# Mutating a minibinder against molybdopterin synthase

The target is a bacterial molybdopterin synthase catalytic subunit.

Target sequence: MSITSLNQELRDESAGAYASFEGWVRNLNDSKVVISLEYEAHTAVATSEGEKILVEAIEKFELIAARSFHRIGHLQIGDCAVWVGVSAMHRGPAFEGCRYIIDELKHRLPIWKKEYYLNGNSSWINCQTGNT

Starting binder: MRRIYRIEVTYRSDGSLWPLEAMTDRDRAIAHARRESRDGSRVRVYLVEPEVDADGRRVLRQVF

A model of the two together, with the target as the first chain:
């Protein structure tokens, strides 16, 4: 699935702005070298909360459309784990809405990641609360 | 005020993606749903009502 095709559904004759965010898998986290990740989600709860977030953003920032994808399962360094895209009449709301969505997804969705480290060990991390 | 349509997609061929989609244009939402459903994916479109139900969730009305 290409990023170019993802933004096609955000187009509208009244939309003057598009903003997006991509979260990529990195090779460092808290001074540990990460070699791959696995994402797991409580799908029904995550979907319910995620859809509320999109509706909130559209209402708060008067967006025209909002779209997001999160991958689950095993990912490699450099893979796109999460994408958020929005369209709006003007750039201000587009940036604000995009930022709101990614921040709220990270805070509210029950997503866990398993990090695999260069030294052979692994650890599950709750993405909502960050490292513990 | 503005109407909001949620699009619920379950991709037939790839369970590793978890999509979220909403937009304000009814015709675009339904057209998108028709395109996504051509590969056999299950797609539904809901109008998000201003009212909430007994559980505190926004009332949804299926339109596709």
């Amino acid at each position: 699935m290409s990023i170019t095709s993802l933004n096609q559904e955000l187009r509208d004759e009244s939309a003057g702005a598009y903003a997006s965010f991509e979260g990529w898998v990195r090779n460092l986290n808290d001074s540990k070298v990460v070699i791959s990740l696995e994402y797991e989600a409580h799908t029904a709860v995550a979907t319910s909360e995620g859809e509320k977030i999109l509706v909130e953003a559209i209402e708060k920032f008067e967006l025209i459309a909002a779209r997001s994808f999160h991958r689950i399962g095993h990912l490699q360094i450099g893979d796109c784990a999460v994408w958020v895209g929005v369209s709006a009449m003007h750039r201000g709301p587009a940036f604000e809405g995009c930022r709101y969505i990614i921040d709220e997804l990270k805070h509210r969705l029950p997503i866990w990641k398993k990090e695999y480290y260069l030294n052979g060990n692994s650890s599950w991390i709750n993405c909502q609360t960050g490292n513990t | 005020m503005r109407r909001i349509y949620r699009i619920e997609v379950t991709y037939r061929s790839d369970g590793s993606l978890w999509p979220l989609e909403a937009m304000t244009d009814r015709d675009r939402a339904i057209a998108h749903a028709r395109r996504e459903s051509r590969d056999g994916s299950r797609v539904r479109v809901y109008l998000v009502e201003p009212e909430v139900d007994a559980d505190g969730r926004r009332v949804l009305r299926q339109v596709f």

All structures and outcomes here are computational predictions of the interface, not measurements.

## Mutant 1

The binder mutations are Ala22 to Val, Met23 to Lys and Arg28 to Lys. Ala22 and Met23, on the second strand, touch target Leu54 and Ala65 respectively, while helical Arg28 pairs with target Asp12.

In summary, predicted binding moves upward, and this becomes the incumbent, the design that subsequent mutants build on.

Val22 adds packing against target Ile58 and Ala66, Lys23 pairs with target Glu9, and Lys28 with target Asp12 and Glu13. Fuller hydrophobic packing and better charge matching could both contribute.

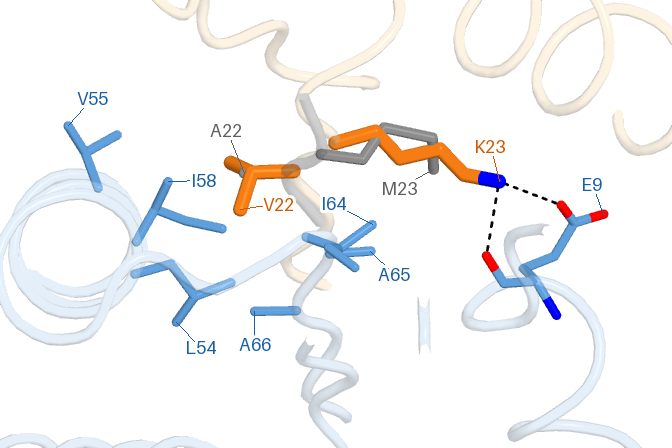
Ala22 to Val and Met23 to Lys near target Glu9, Leu54 and Ile58, with old side chains gray, new ones orange and target residues blue. Each close-up shows one of several predicted models, with close polar atoms joined by dashes; some don't hold up in repeat predictions, and the text doesn't count them.

## Mutant 2

Tyr11 to Lys changes a loop residue touching target Met1 and Phe69, and Arg35 to Lys changes a helical partner of target Glu9.

According to the prediction, the binder becomes worse at holding the target.

Lys35 keeps the salt bridge, whereas Lys11 finds no stable partner, so lost aromatic packing is a plausible cause.

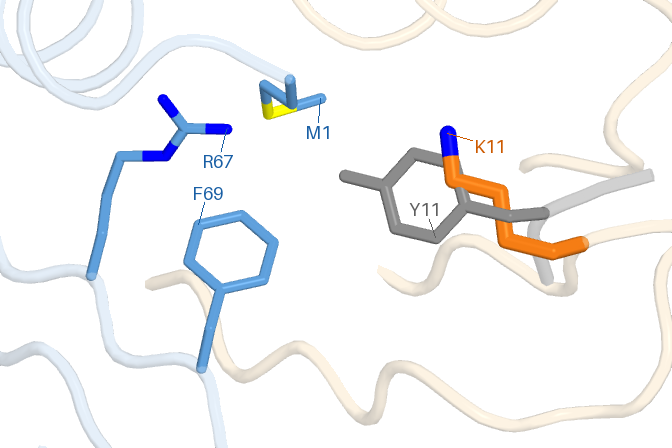
Tyr11 to Lys near target Met1 and Phe69.

## Mutant 3

Tyr11 to Asn accompanies Leu20 to Lys. On the second strand, Leu20 rests against target Thr47, Gly50 and Leu54.

Once these are made, the modelled interaction is severely undermined.

Asn11 disengages, and Lys20 trades target Leu54 for Glu51. A charge probably sits poorly on this largely nonpolar patch.

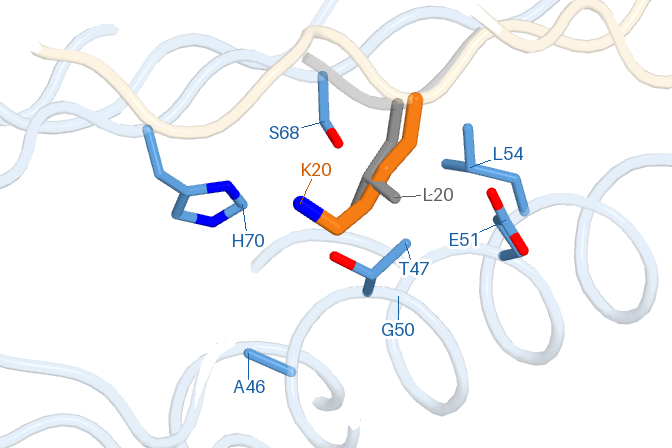
Leu20 to Lys near target Thr47, Gly50, Glu51 and Leu54.

## Mutant 4

Let's talk about Glu21 to Pro and Arg57 to Lys. Strand residue Glu21 pairs with target Arg67, and loop residue Arg57 contacts target Ser48 and Lys52.

The pair badly hurts predicted binding.

Pro21 still touches target Arg67 but loses the salt bridge, and Lys57 lets go. Proline may also distort the strand.

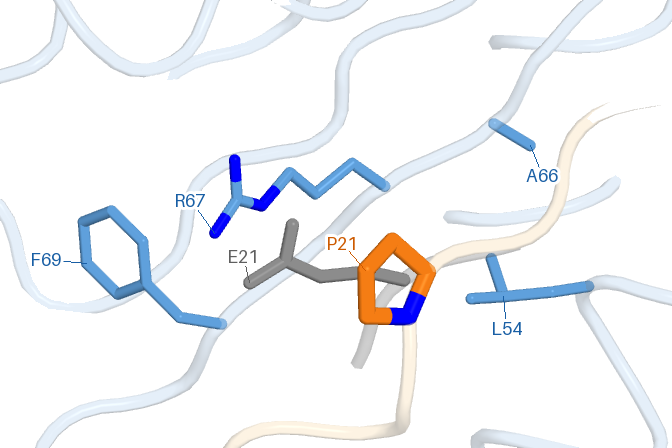
Glu21 to Pro near target Ala66 and Arg67.

## Mutant 5

Glu8 to Arg comes with Trp18 to Gly. Glu8, on the first strand, has no lasting contact. Loop residue Trp18 lies against target Ala46, Thr47, His70 and Leu109, hydrogen bonding to Thr47 and the His70 backbone.

The direction for predicted binding is upward, making this the new incumbent.

Arg8 forms a salt bridge with target Glu51, while Gly18 gives up all the tryptophan's contacts. Glycine might let the loop relax, but the contacts don't explain why that loss is affordable.

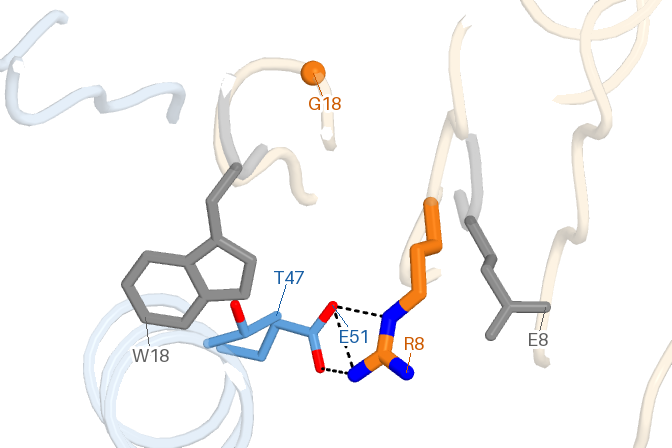
Trp18 to Gly and Glu8 to Arg near target Thr47 and Glu51, with the old binder overlaid on the new pose.

## Mutant 6

Here we have Arg2 to Lys, Glu21 to Asp and Thr24 to Val. In the binder's loops, Arg2 contacts target Glu62 and Leu63, and Thr24 contacts target Ile58 and Ile64. Glu21 pairs with target Arg67.

According to the prediction, the binder holds the target no better or worse, so the incumbent stays.

Lys2 only grazes the surface and Val24 loses a side-chain hydrogen bond. Val24's retained packing and Asp21's salt bridge apparently suffice.

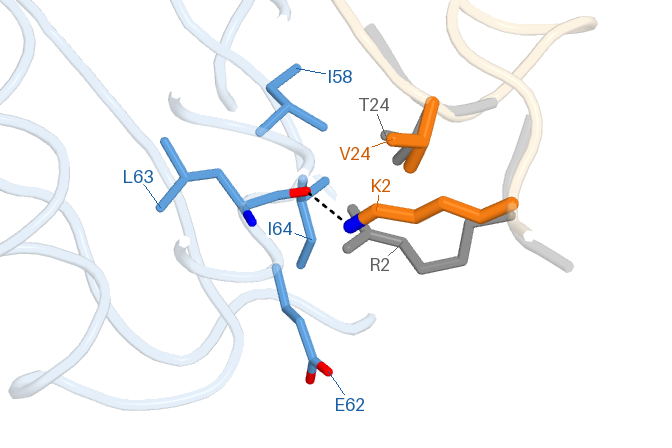
Thr24 to Val and Arg2 to Lys near target Ile58, Glu62, Leu63 and Ile64.

## Mutant 7

Lys28 to Arg and Arg58 to Gly replace the salt-bridge partners of target Glu13 and Glu59, respectively.

Once both are made, the computed interaction is undermined.

Arg28 pairs with target Asp12 instead, but Gly58, in a loop, contacts nothing steadily. That unreplaced bridge is the likelier cost.

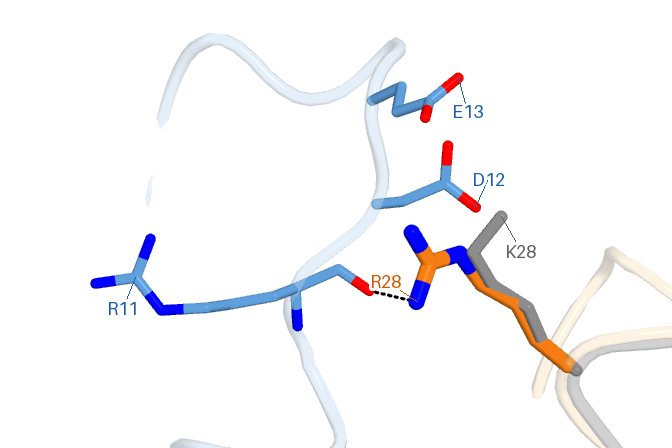
Lys28 to Arg near target Arg11, Asp12 and Glu13.

## Mutant 8

Let's talk about Arg6 to Gly and Thr24 to Ile. First-strand Arg6 pairs with target Glu51 and leans on target Val55. Thr24 hydrogen bonds to target Ile64.

Together they greatly hurt expected binding.

Gly6 loses both contacts, while Ile24 loses the side-chain hydrogen bond and its contact with target Ile58. Removing arginine's combined charge and packing probably matters.

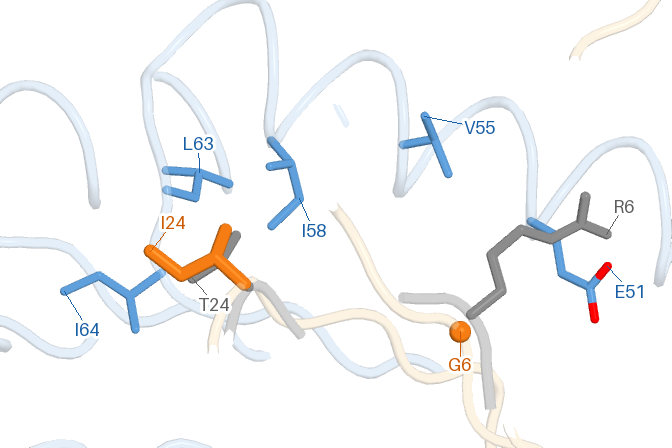
Thr24 to Ile and Arg6 to Gly near target Glu51, Val55 and Ile58.

## Mutant 9

Thr24 to Ile returns with Pro19 to Val and His32 to Glu. Loop residue Pro19 touches target Met1, and helical His32 hydrogen bonds to target Glu9.

In summary, predicted binding moves downward.

Val19 adds contact with target Leu6, and Glu32 pairs with target Arg67. Repulsion between Glu32 and target Glu9, plus Ile24 again missing target Ile58, may outweigh those gains.

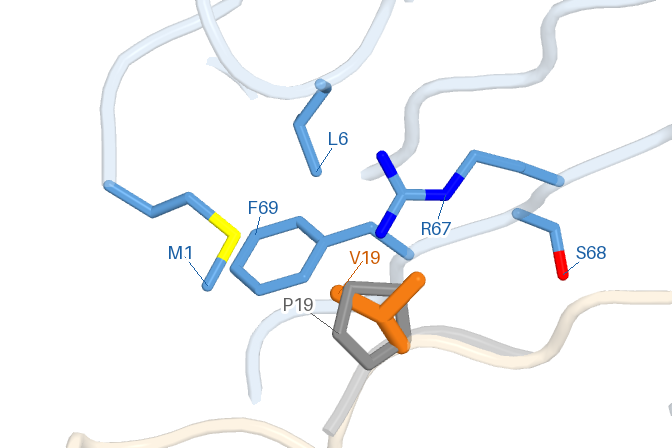
Pro19 to Val near target Met1 and Leu6.

## Mutant 10

Arg2 to Ile replaces a residue hydrogen bonded to target Leu63, and Asp25 to Arg reverses a loop charge beside target Asp12.

The prediction has the binder holding on about as well as before, and the incumbent stays.

Arg25 pairs with target Asp12 and Glu13, but Ile2 makes little contact and Lys28 stops packing against target Asp12. The effects may cancel.

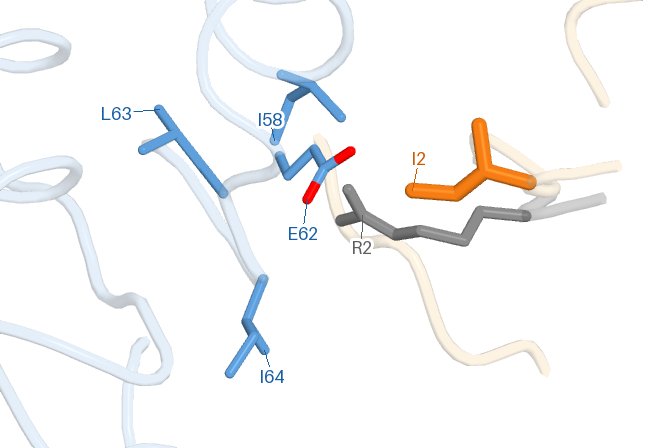
Arg2 to Ile near target Ile58, Glu62 and Leu63.

## Mutant 11

This combines Tyr11 to Gly, Leu17 to Thr and Val22 to Asn. Tyr11 now only brushes target Met1, Leu17 touches target Thr47, and Val22 nestles against target Leu54, Val55 and Ile58.

Once these are made, the predicted interaction is sharply weakened.

Thr17 gains a backbone bond to target His70, but Asn22 loses target Leu54 and Val55. A polar amide likely suits that greasy patch poorly.

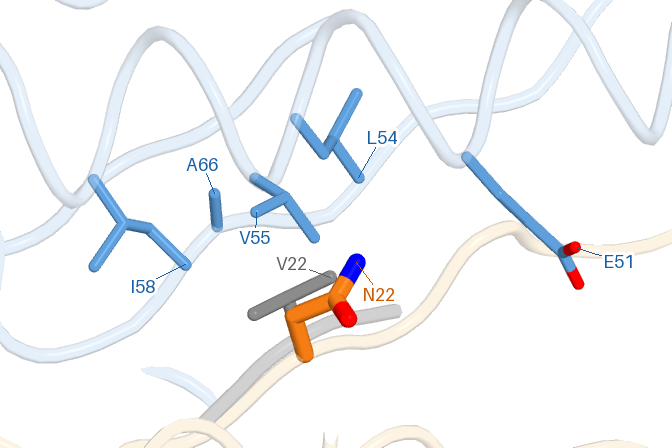
Val22 to Asn near target Leu54, Val55 and Ile58.

## Mutant 12

Consider Ile4 to Phe, Pro19 to Lys and Leu20 to Val. First-strand Ile4 touches target Val55, Ile58 and Glu59, Pro19 meets target Met1, and Leu20 contacts target Thr47, Gly50 and Ser68.

The combination badly hurts predicted binding.

No reliable placement emerges, so crowding by phenylalanine and valine's shorter reach are only guesses.

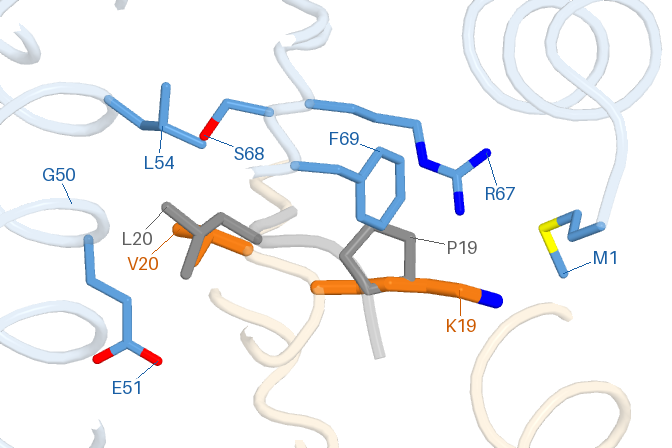
Leu20 to Val and Pro19 to Lys near target Met1, Gly50 and Ser68.

## Mutant 13

The mutations are Arg6 to His, Leu20 to Ser and Arg35 to Asn. The arginines pair with target Glu51 and Glu9 respectively, and Leu20 covers target Thr47 and Gly50.

The direction for computed binding is steeply downward.

Both salt bridges vanish. Ser20 keeps its backbone bond and touches target Leu54, but loses leucine's packing. Each loss could contribute.

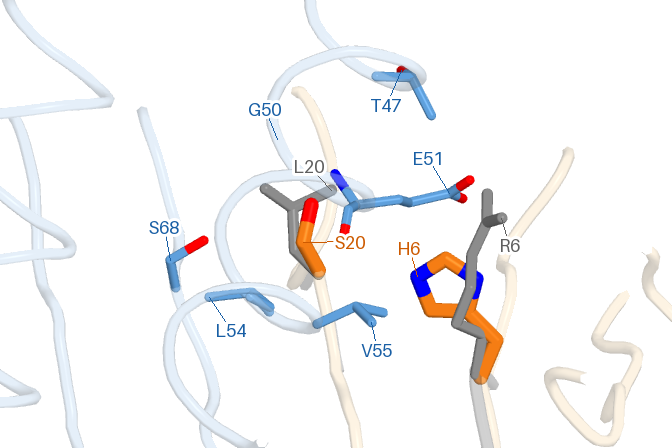
Leu20 to Ser and Arg6 to His near target Thr47, Glu51 and Leu54.

## Mutant 14

Pro19 to Gln and Arg35 to Tyr alter the residues contacting target Met1 and Glu9, respectively.

According to the prediction, the binder becomes far worse at holding the target.

Gln19 adds a hydrogen bond to target Arg67, while Tyr35 disengages. The missing salt bridge or the loss of proline's rigidity may be responsible.

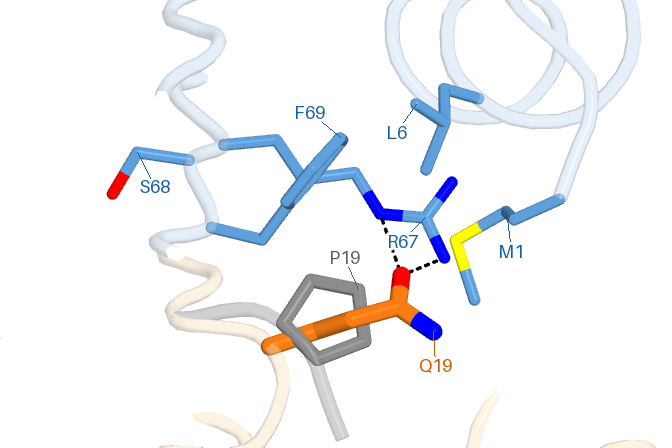
Pro19 to Gln near target Met1 and Arg67.

## Mutant 15

Leu20 to Tyr joins Lys23 to Pro and Arg58 to Gln. Leu20 lies over target Gly50, while Lys23 and Arg58 pair with target Glu9 and Glu59 respectively.

Once these are made, the modelled interaction is severely undermined.

The binder's position is too uncertain to assign contacts. Tyrosine might be too bulky, and proline might disrupt the strand.

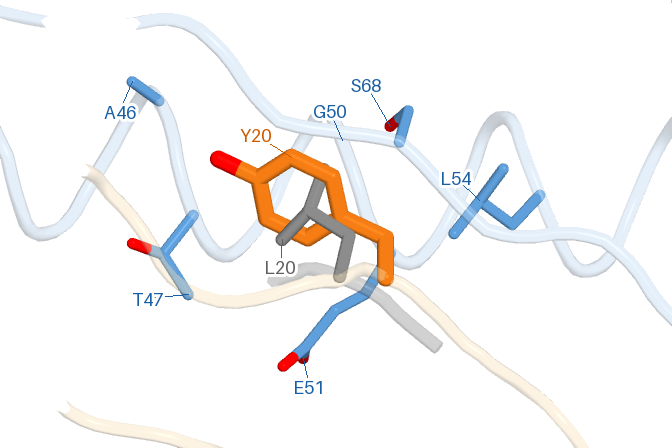
Leu20 to Tyr near target Thr47, Gly50 and Leu54.

## Mutant 16

Let's talk about Tyr11 to Phe and Glu21 to Pro. Tyr11 skims target Met1, and Glu21 pairs with target Arg67.

They greatly hurt predicted binding.

There is no trustworthy bound arrangement to inspect. Since phenylalanine is a conservative change, and mutant 4 also carries Pro21, suspicion falls on proline.

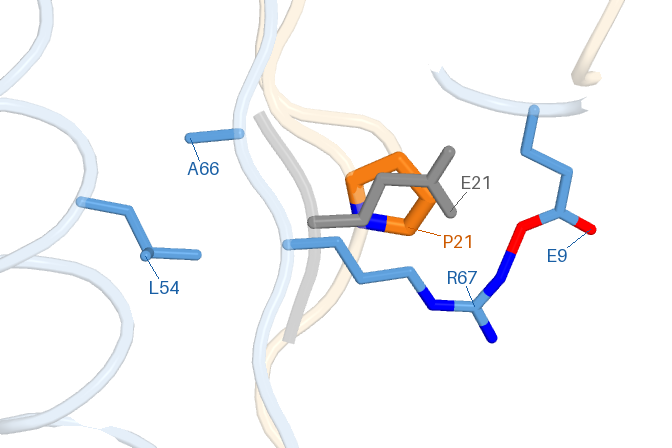
Glu21 to Pro near target Glu9 and Arg67.

## Mutant 17

Arg8 to Glu and Glu21 to Asp change the salt-bridge partners of target Glu51 and Arg67, respectively.

In summary, predicted binding is about unchanged, and the incumbent stays.

Asp21 keeps its bridge, Glu8 faces the like charge of target Glu51, and Leu20 gains packing. Arg8 thus seems dispensable, hinting that Gly18 matters in mutant 5, although neither mutation is tested alone.

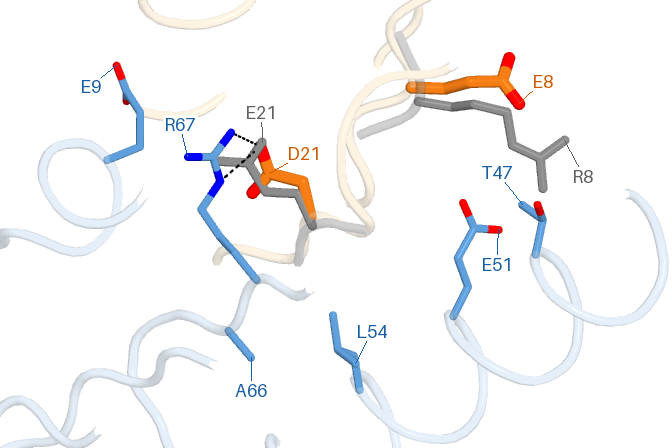
Glu21 to Asp and Arg8 to Glu near target Glu51 and Arg67.

## What this target wants

The best design is mutant 5, predicted to bind far better than the start. It carries Glu8 to Arg, Trp18 to Gly, Ala22 to Val, Met23 to Lys and Arg28 to Lys.

Final binder: MRRIYRIRVTYRSDGSLGPLEVKTDRDKAIAHARRESRDGSRVRVYLVEPEVDADGRRVLRQVF

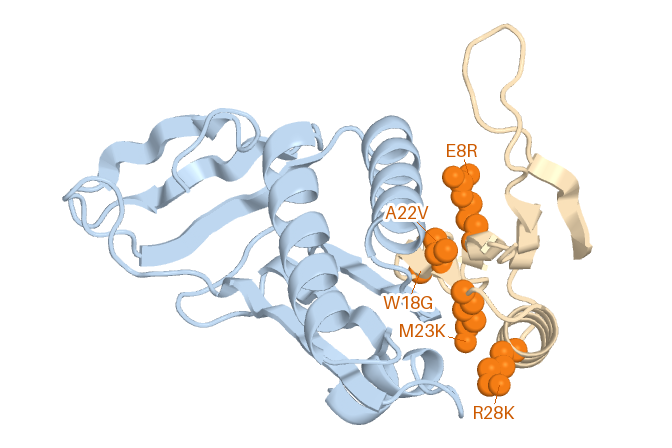
The final complex, with the target pale blue, the binder pale orange and side chains that differ from the start as orange spheres.

Because mutations come in groups, single-position preferences are inferences. The predictions favor a binder strand and adjoining loop whose positions 20, 22 and 24 form backbone hydrogen bonds with target Ser68, Ala66 and Ile64. Moderate hydrophobic side chains (Ile4, Leu20 and Val22) cover the neighboring target helix, and position 24 accepts threonine or valine.

Around that core, they favor complementary charges: Arg6 for target Glu51, Arg58 for target Glu59, Lys23 and Arg35 for target Glu9, Lys28 for target Glu13, and an acid at 21 for target Arg67. Binder positions 2 and 8 look tolerant, and 18 needs no large side chain.

The predictions argue against proline in the pairing strand, polar residues at 20 or 22, extra bulk at 20 or 24, and removing the positive charges at 6, 35 or 58.